# A minibinder for the citrate lyase acyl carrier protein

Let us begin with a tyrosine. It sits on a helix of our target, the bacterial citrate lyase acyl carrier protein, and the second and third helices of a 68-residue minibinder were modelled around it. Every structure and binding outcome here came from computer prediction, and none was measured.

The target sequence: MTIKKPAKCGTLESNDIFLMVTPNEHGIEIDLESSVMQQFGNRIKEVIENKLKDLGINNIKVVAQDKGALDYTIEARVETAIKRGMM

The starting binder: QSAKEELAEAFKRFASSHKFKSFAEAAEAFNEAYREFIAEEKKKYKGPINEEELAEKYQKLFKDWWNQ

That tyrosine is the target's Tyr72. We will follow a series of variants, each built on and compared with the parent, the best design up to that point.

## A27Q

The binder's Ala27, on helix 2, rested against the target's Tyr72. With A27Q, the predicted interface was far worse than the parent's, and no reliable pose emerged. Alanine offers just a methyl group, so the longer, polar glutamine probably lacked room beside the ring.

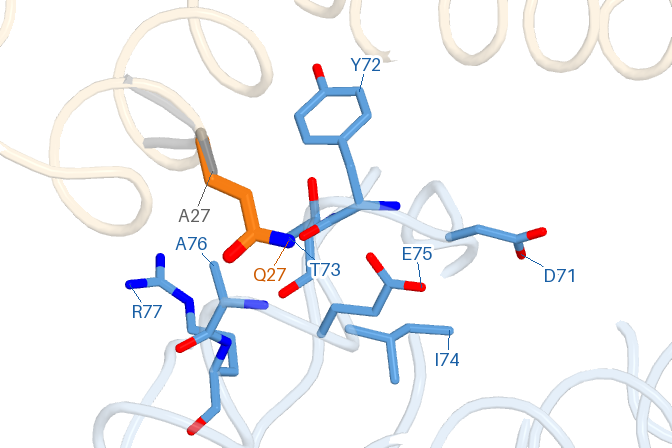
A27Q overlaid on the parent's pose near target residues Asp71 to Arg77, with the old side chain gray, the new one orange and the target's residues blue. Only one of the repeated predictions is pictured each time, with dashes for its possible hydrogen bonds; a bond that most other predictions lack is treated as absent in the text.

## Q59N/K63S

On binder helix 3, Gln59 lay against the target's Leu70 and Asp71, hydrogen-bonding to the Asp71 backbone, while Lys63 touched Tyr72 and formed a salt bridge with Glu75. When Q59N/K63S was introduced, predicted binding fell sharply, and the binder could not be placed with confidence. Serine cannot replace lysine's reach or charge, which may have mattered, but the two mutations were not separated.

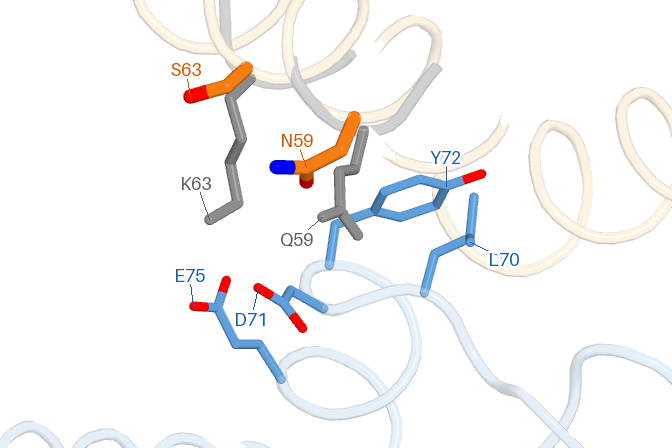
Q59N/K63S overlaid on the parent's pose, with target Leu70, Asp71, Tyr72 and Glu75.

## Y34F/A55K

Tyr34, on binder helix 2, leaned on the target's Asn15 and Leu70, and Ala55, on helix 3, only grazed Leu70. Incorporating Y34F/A55K was predicted to reduce affinity greatly, leaving the pose uncertain. Either the lost hydroxyl or a long, charged chain beside the leucine could have been responsible.

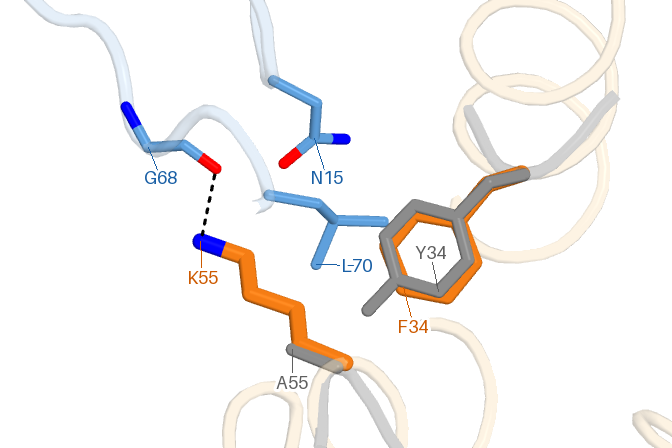
Y34F/A55K with target Asn15, Gly68 and Leu70.

## R35K

Arg35, on binder helix 2, met a target loop, touching Glu13 and hydrogen-bonding to the Ser14 backbone. The modelled interface of R35K was worse than the parent's.

Lysine formed a salt bridge with Glu13 and touched Ser14 and Asn15, but lost the backbone bond. Elsewhere, binder Glu56 paired with target Arg43, while binder Glu32 came close to the like-charged Glu13. Positive charge alone seemed insufficient, perhaps because arginine's broad guanidinium group offers more ways to hydrogen-bond.

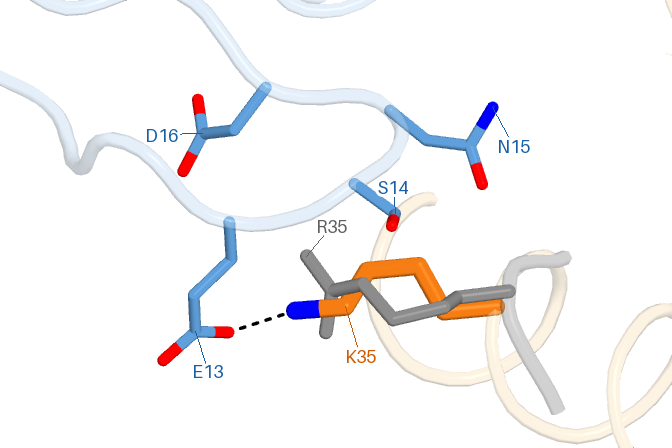
R35K with target Glu13, Ser14, Asn15 and Asp16.

## E28Q/Q59K

Glu28, on binder helix 2, formed a salt bridge with the target's Arg77, and Gln59 held the Asp71 backbone. When E28Q/Q59K went into the parent, predicted binding dropped steeply, with no dependable pose. One mutation neutralized half of an ion pair and the other replaced a hydrogen-bonding amide with a charge, so either could have done the damage.

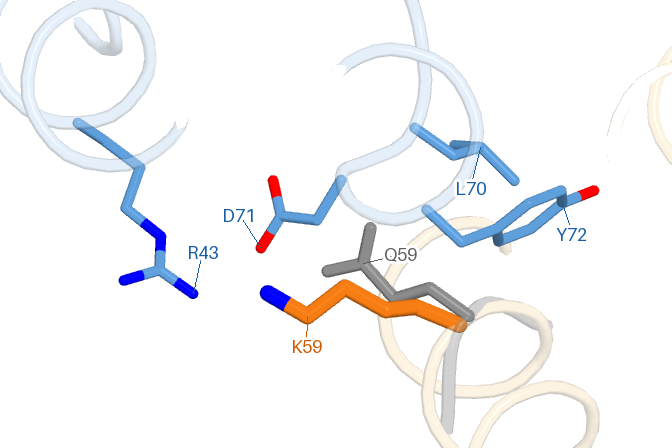
Q59K overlaid on the parent's pose, with target Arg43, Leu70, Asp71 and Tyr72.

## Y58K/F62I

Two rings on binder helix 3 met the target's Tyr72: Phe62, and Tyr58, which also covered Leu70. Incorporating Y58K/F62I was predicted to cost a great deal of affinity, and the model settled on no clear arrangement. Removing both rings probably dismantled one wall of the pocket around Tyr72.

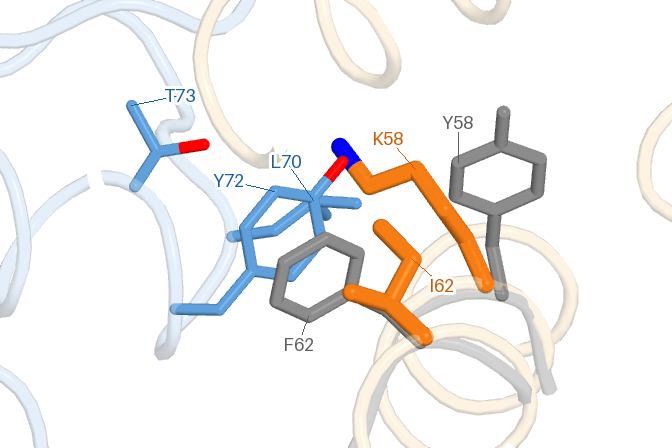
Y58K/F62I overlaid on the parent's pose, with target Leu70, Tyr72 and Thr73.

## F23R/E52D

Phe23, on binder helix 2, covered the target's Tyr72, Glu75 and Ala76. Glu52, on helix 3, hydrogen-bonded to the target's Gln39 and touched Phe40. For F23R/E52D, the computed interface was much poorer than the parent's, and the pose was unresolved. Arginine may have been a poor substitute for a hydrophobic ring, or aspartate too short to reach Gln39.

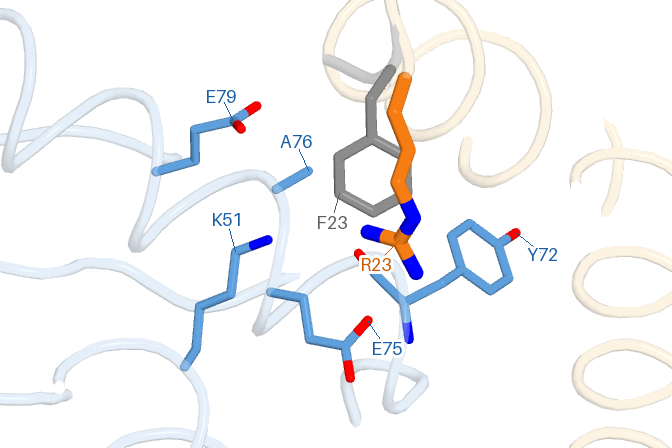
F23R overlaid on the parent's pose, with target Lys51, Tyr72, Glu75, Ala76 and Glu79.

## Y58H

The binder's Tyr58 spanned the target's Leu70 and Tyr72. When Y58H was introduced, predicted binding improved, and this variant became the parent.

Histidine kept both contacts and added a hydrogen bond to Tyr72. Binder Arg35 also gained a salt bridge with target Asp16, and binder Gln59 a bond to the Tyr72 backbone, though binder Glu52 eased off target Phe40. The smaller ring probably suited this spot because it could both pack and offer a nitrogen for hydrogen bonding.

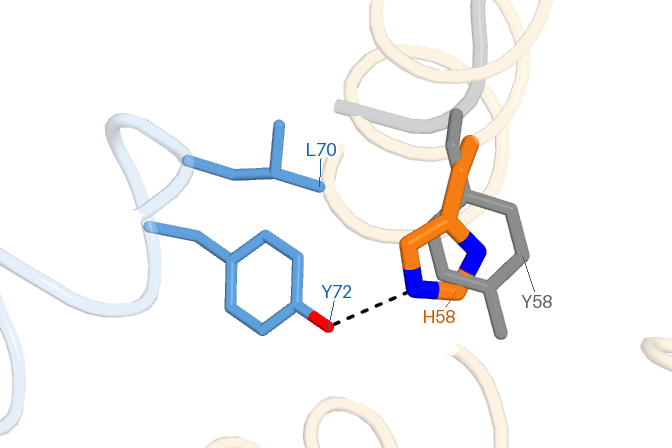
Y58H with target Leu70 and Tyr72.

## E53K

Glu53, on binder helix 3, had no persistent contact with the target. Incorporating E53K was predicted to leave affinity about the same, so the parent stayed. Lysine found no steady partner either, which likely explains why reversing the charge mattered so little.

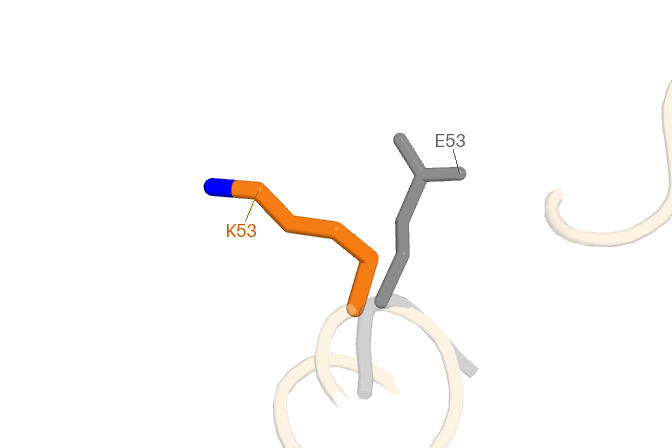
E53K, with no target residue near enough to be drawn.

## A24Y

Ala24, on binder helix 2, just brushed the target's Ala76, Glu79 and Thr80. The predicted interface of A24Y was far worse than the parent's, with no trustworthy pose. A light contact need not mean a large cavity, and tyrosine was probably too big for the space against this target helix.

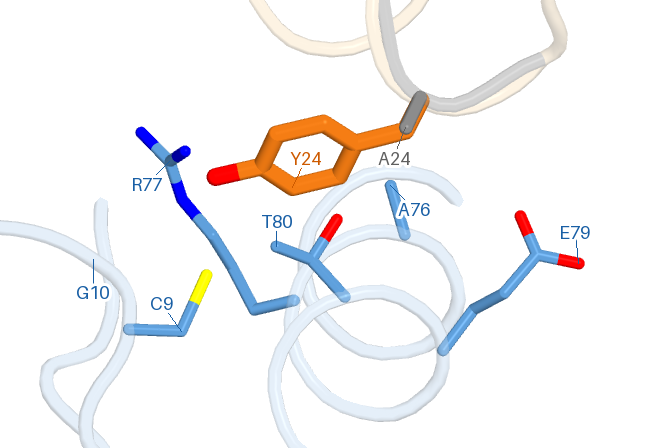
A24Y overlaid on the parent's pose, with target residues including Ala76, Arg77, Glu79 and Thr80.

## A55I

The binder's Ala55 sat at the very edge of contact with the target's Leu70. When A55I was introduced, predicted binding declined sharply, and the binder had no well-defined placement. A hydrophobic side chain might seem a natural partner for leucine, but both isoleucine and the earlier lysine are bulkier than alanine, which suggests crowding.

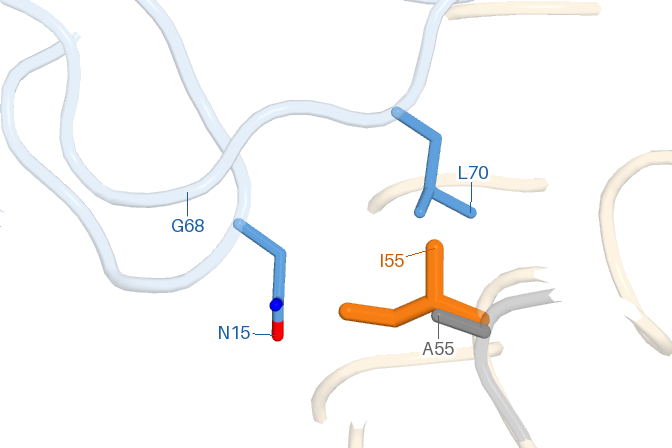
A55I overlaid on the parent's pose, with target Asn15, Gly68 and Leu70.

## E52D/F62Q

In this parent, binder Glu52 only skimmed the target's Gln39 and Phe40, while Phe62 pressed against Tyr72. Incorporating E52D/F62Q was predicted to weaken binding severely, and the pose became uncertain. Trading an aromatic contact for a polar amide seemed the likelier cause, although this variant could not clear E52D.

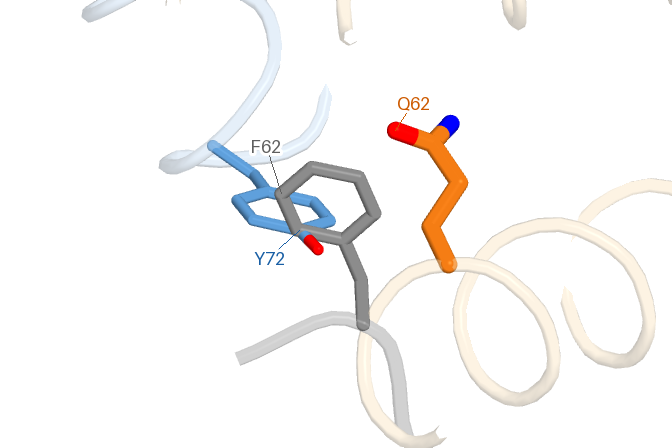
F62Q with target Tyr72.

## R35H/E52I

The binder's Arg35 now touched the target's Glu13 and Ser14, bonded to the Ser14 backbone and paired with Asp16. Glu52 still lay lightly on Gln39 and Phe40. The modelled interface of R35H/E52I was much worse than the parent's.

Ile52 remained marginal, while His35 hydrogen-bonded to target Asn15 and touched Leu70, giving up arginine's loop contacts. Binder Gln59 gained contact with Leu70, but Phe30 lost the target's Tyr72, Tyr34 lost Asn15, and His58 lost Leu70. The short, mostly neutral histidine may have unsettled the interface, though it was not tested alone.

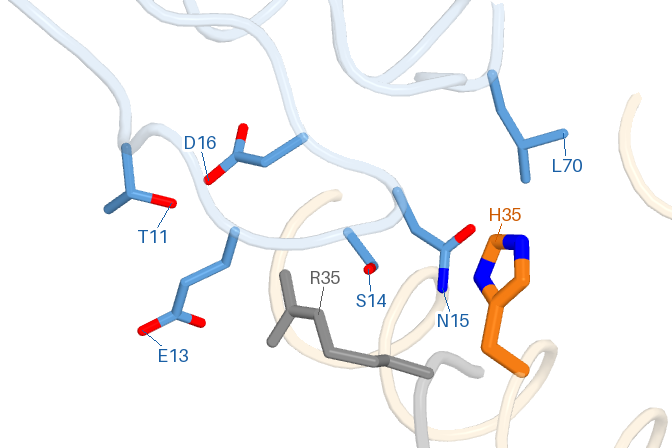
R35H with target residues including Glu13, Ser14, Asn15, Asp16 and Leu70.

## F62K

The binder's Phe62 had the target's Tyr72 as its partner. When F62K alone was introduced, predicted binding fell steeply, and no convincing pose remained. With the earlier isoleucine and glutamine variants, this suggested that the position needed a flat, hydrophobic ring against the tyrosine.

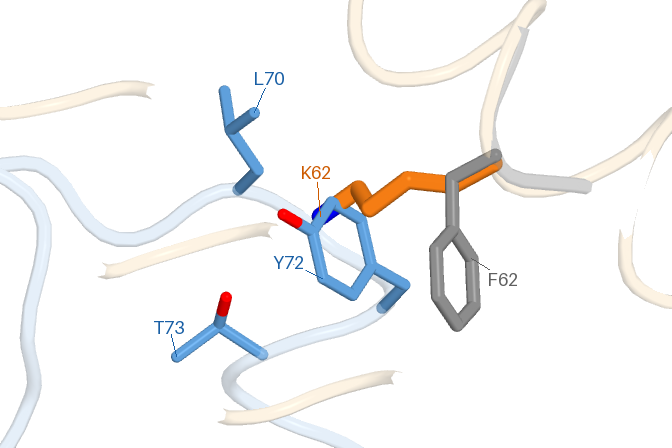
F62K overlaid on the parent's pose, with target Leu70, Tyr72 and Thr73.

## A24V/Q59N

Binder Ala24 lightly touched the target's Ala76, Glu79 and Thr80, while Gln59 contacted Asp71 and Tyr72 and bonded to the backbone of each. Incorporating A24V/Q59N was predicted to raise affinity, and both mutations passed into the new parent.

Val24 sat against Ala76 and Glu79, plausibly filling a gap too small for tyrosine. Asn59 touched Leu70 and Asp71 and kept only the Asp71 bond. Binder Phe30 gained a backbone hydrogen bond with Tyr72, and Arg35 exchanged target Asp16 for Glu13 as its salt-bridge partner, adding a bond to Ser14. Neither mutation could be credited alone.

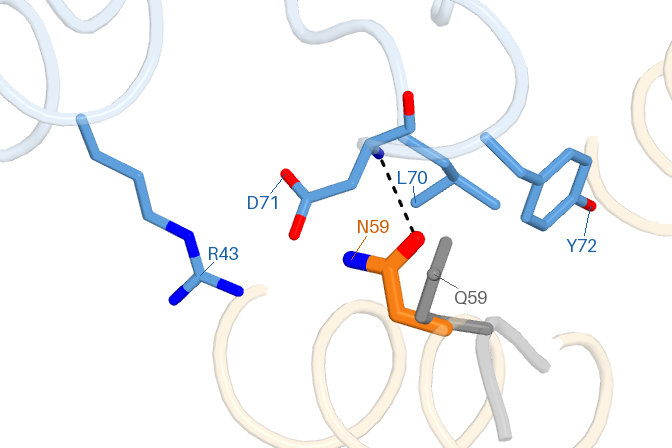
Q59N with target Arg43, Leu70, Asp71 and Tyr72.

## E52H/N59Q

Binder Glu52 was again bonded to the target's Gln39 and touching Phe40, and Asn59 lay on Leu70 and Asp71. The predicted interface of E52H/N59Q was about equal to that of the parent, which was retained.

His52 kept Phe40 but lost the Gln39 bond, and Gln59 reproduced asparagine's contacts, including the Asp71 backbone bond. Unless the two effects cancelled, either amide served at position 59, hinting that Val24 had mattered more in the previous variant.

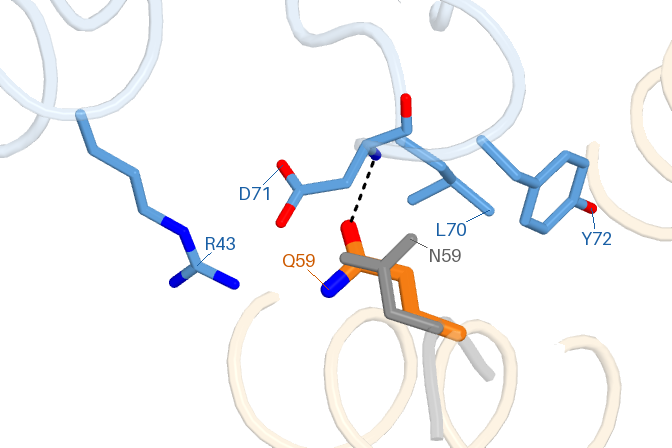
N59Q with target Arg43, Leu70, Asp71 and Tyr72.

## E56D/H58Y

Glu56, on binder helix 3, formed a salt bridge with the target's Arg43, while His58 touched Leu70 and hydrogen-bonded to Tyr72. When E56D/H58Y was introduced, predicted binding declined.

Asp56 preserved the salt bridge, and binder Ala55 settled against Leu70. Tyr58 touched both of histidine's partners but lacked the hydrogen bond. That loss fitted the earlier result for Y58H, though the shorter acid may also have contributed.

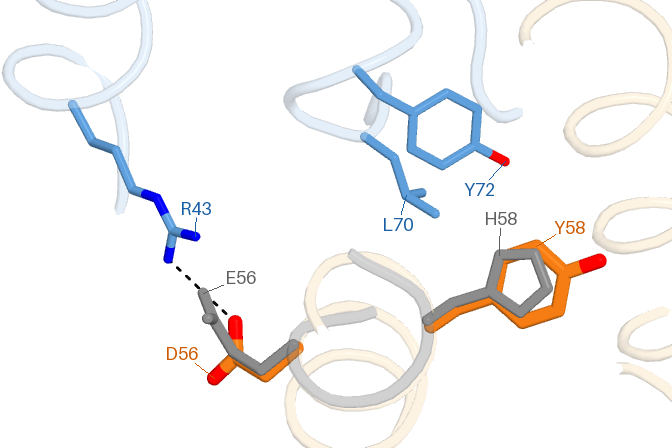
E56D/H58Y with target Arg43, Leu70 and Tyr72.

## R35E

The binder's Arg35 paired with the target's Glu13, hydrogen-bonded to Ser14 and its backbone, and touched Asn15. Incorporating R35E was predicted to reduce affinity drastically, leaving no reliable pose. Glutamate cannot donate those hydrogen bonds, and the acidic Glu13 and Asp16 probably repelled it.

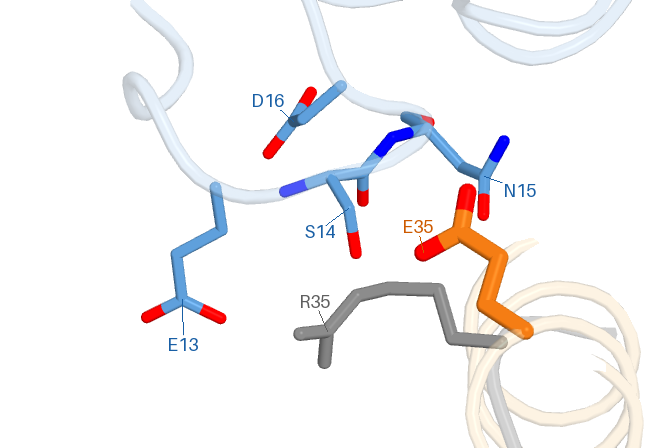
R35E overlaid on the parent's pose, with target Glu13, Ser14, Asn15 and Asp16.

## What this target wants from a binder

The best design carried A24V/Y58H/Q59N. Its interface was confidently modelled, and its predicted binding was far better than that of the starting design.

Its sequence: QSAKEELAEAFKRFASSHKFKSFVEAAEAFNEAYREFIAEEKKKYKGPINEEELAEKHNKLFKDWWNQ

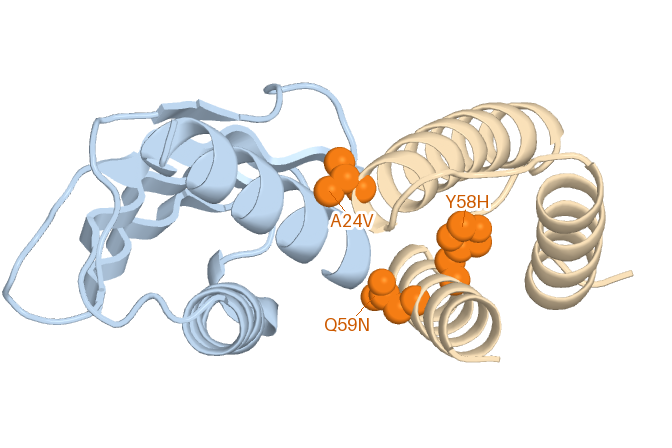
The final complex, with the target pale blue, the binder pale orange and the side chains that differ from the start as orange spheres.

So we return to the target's Tyr72. The predictions favored enclosing it with a small alanine at binder position 27, phenylalanine at 62, and a histidine at 58 that both packed and hydrogen-bonded. Binder Phe30 completed the enclosure but was never varied. Nearby, the favored design placed a compact valine at 24 against the target's Ala76 and Glu79, and an amide at 59 against the Asp71 backbone.

At the target's acidic loop, the predictions preferred arginine at binder position 35 to every replacement tried. The binder's Phe23 and Tyr34 added packing, Asn31 hydrogen-bonded to the target's Asn15 and Thr73, and Glu28 and Glu56 paired with Arg77 and Arg43, although none of these was tested alone. Binder position 53 tolerated a charge reversal, and the evidence at 52 was mixed.

Above all, the predictions argued against added bulk at binder positions 27 and 55, a large ring at 24, loss of the ring at 62, and negative charge at 35.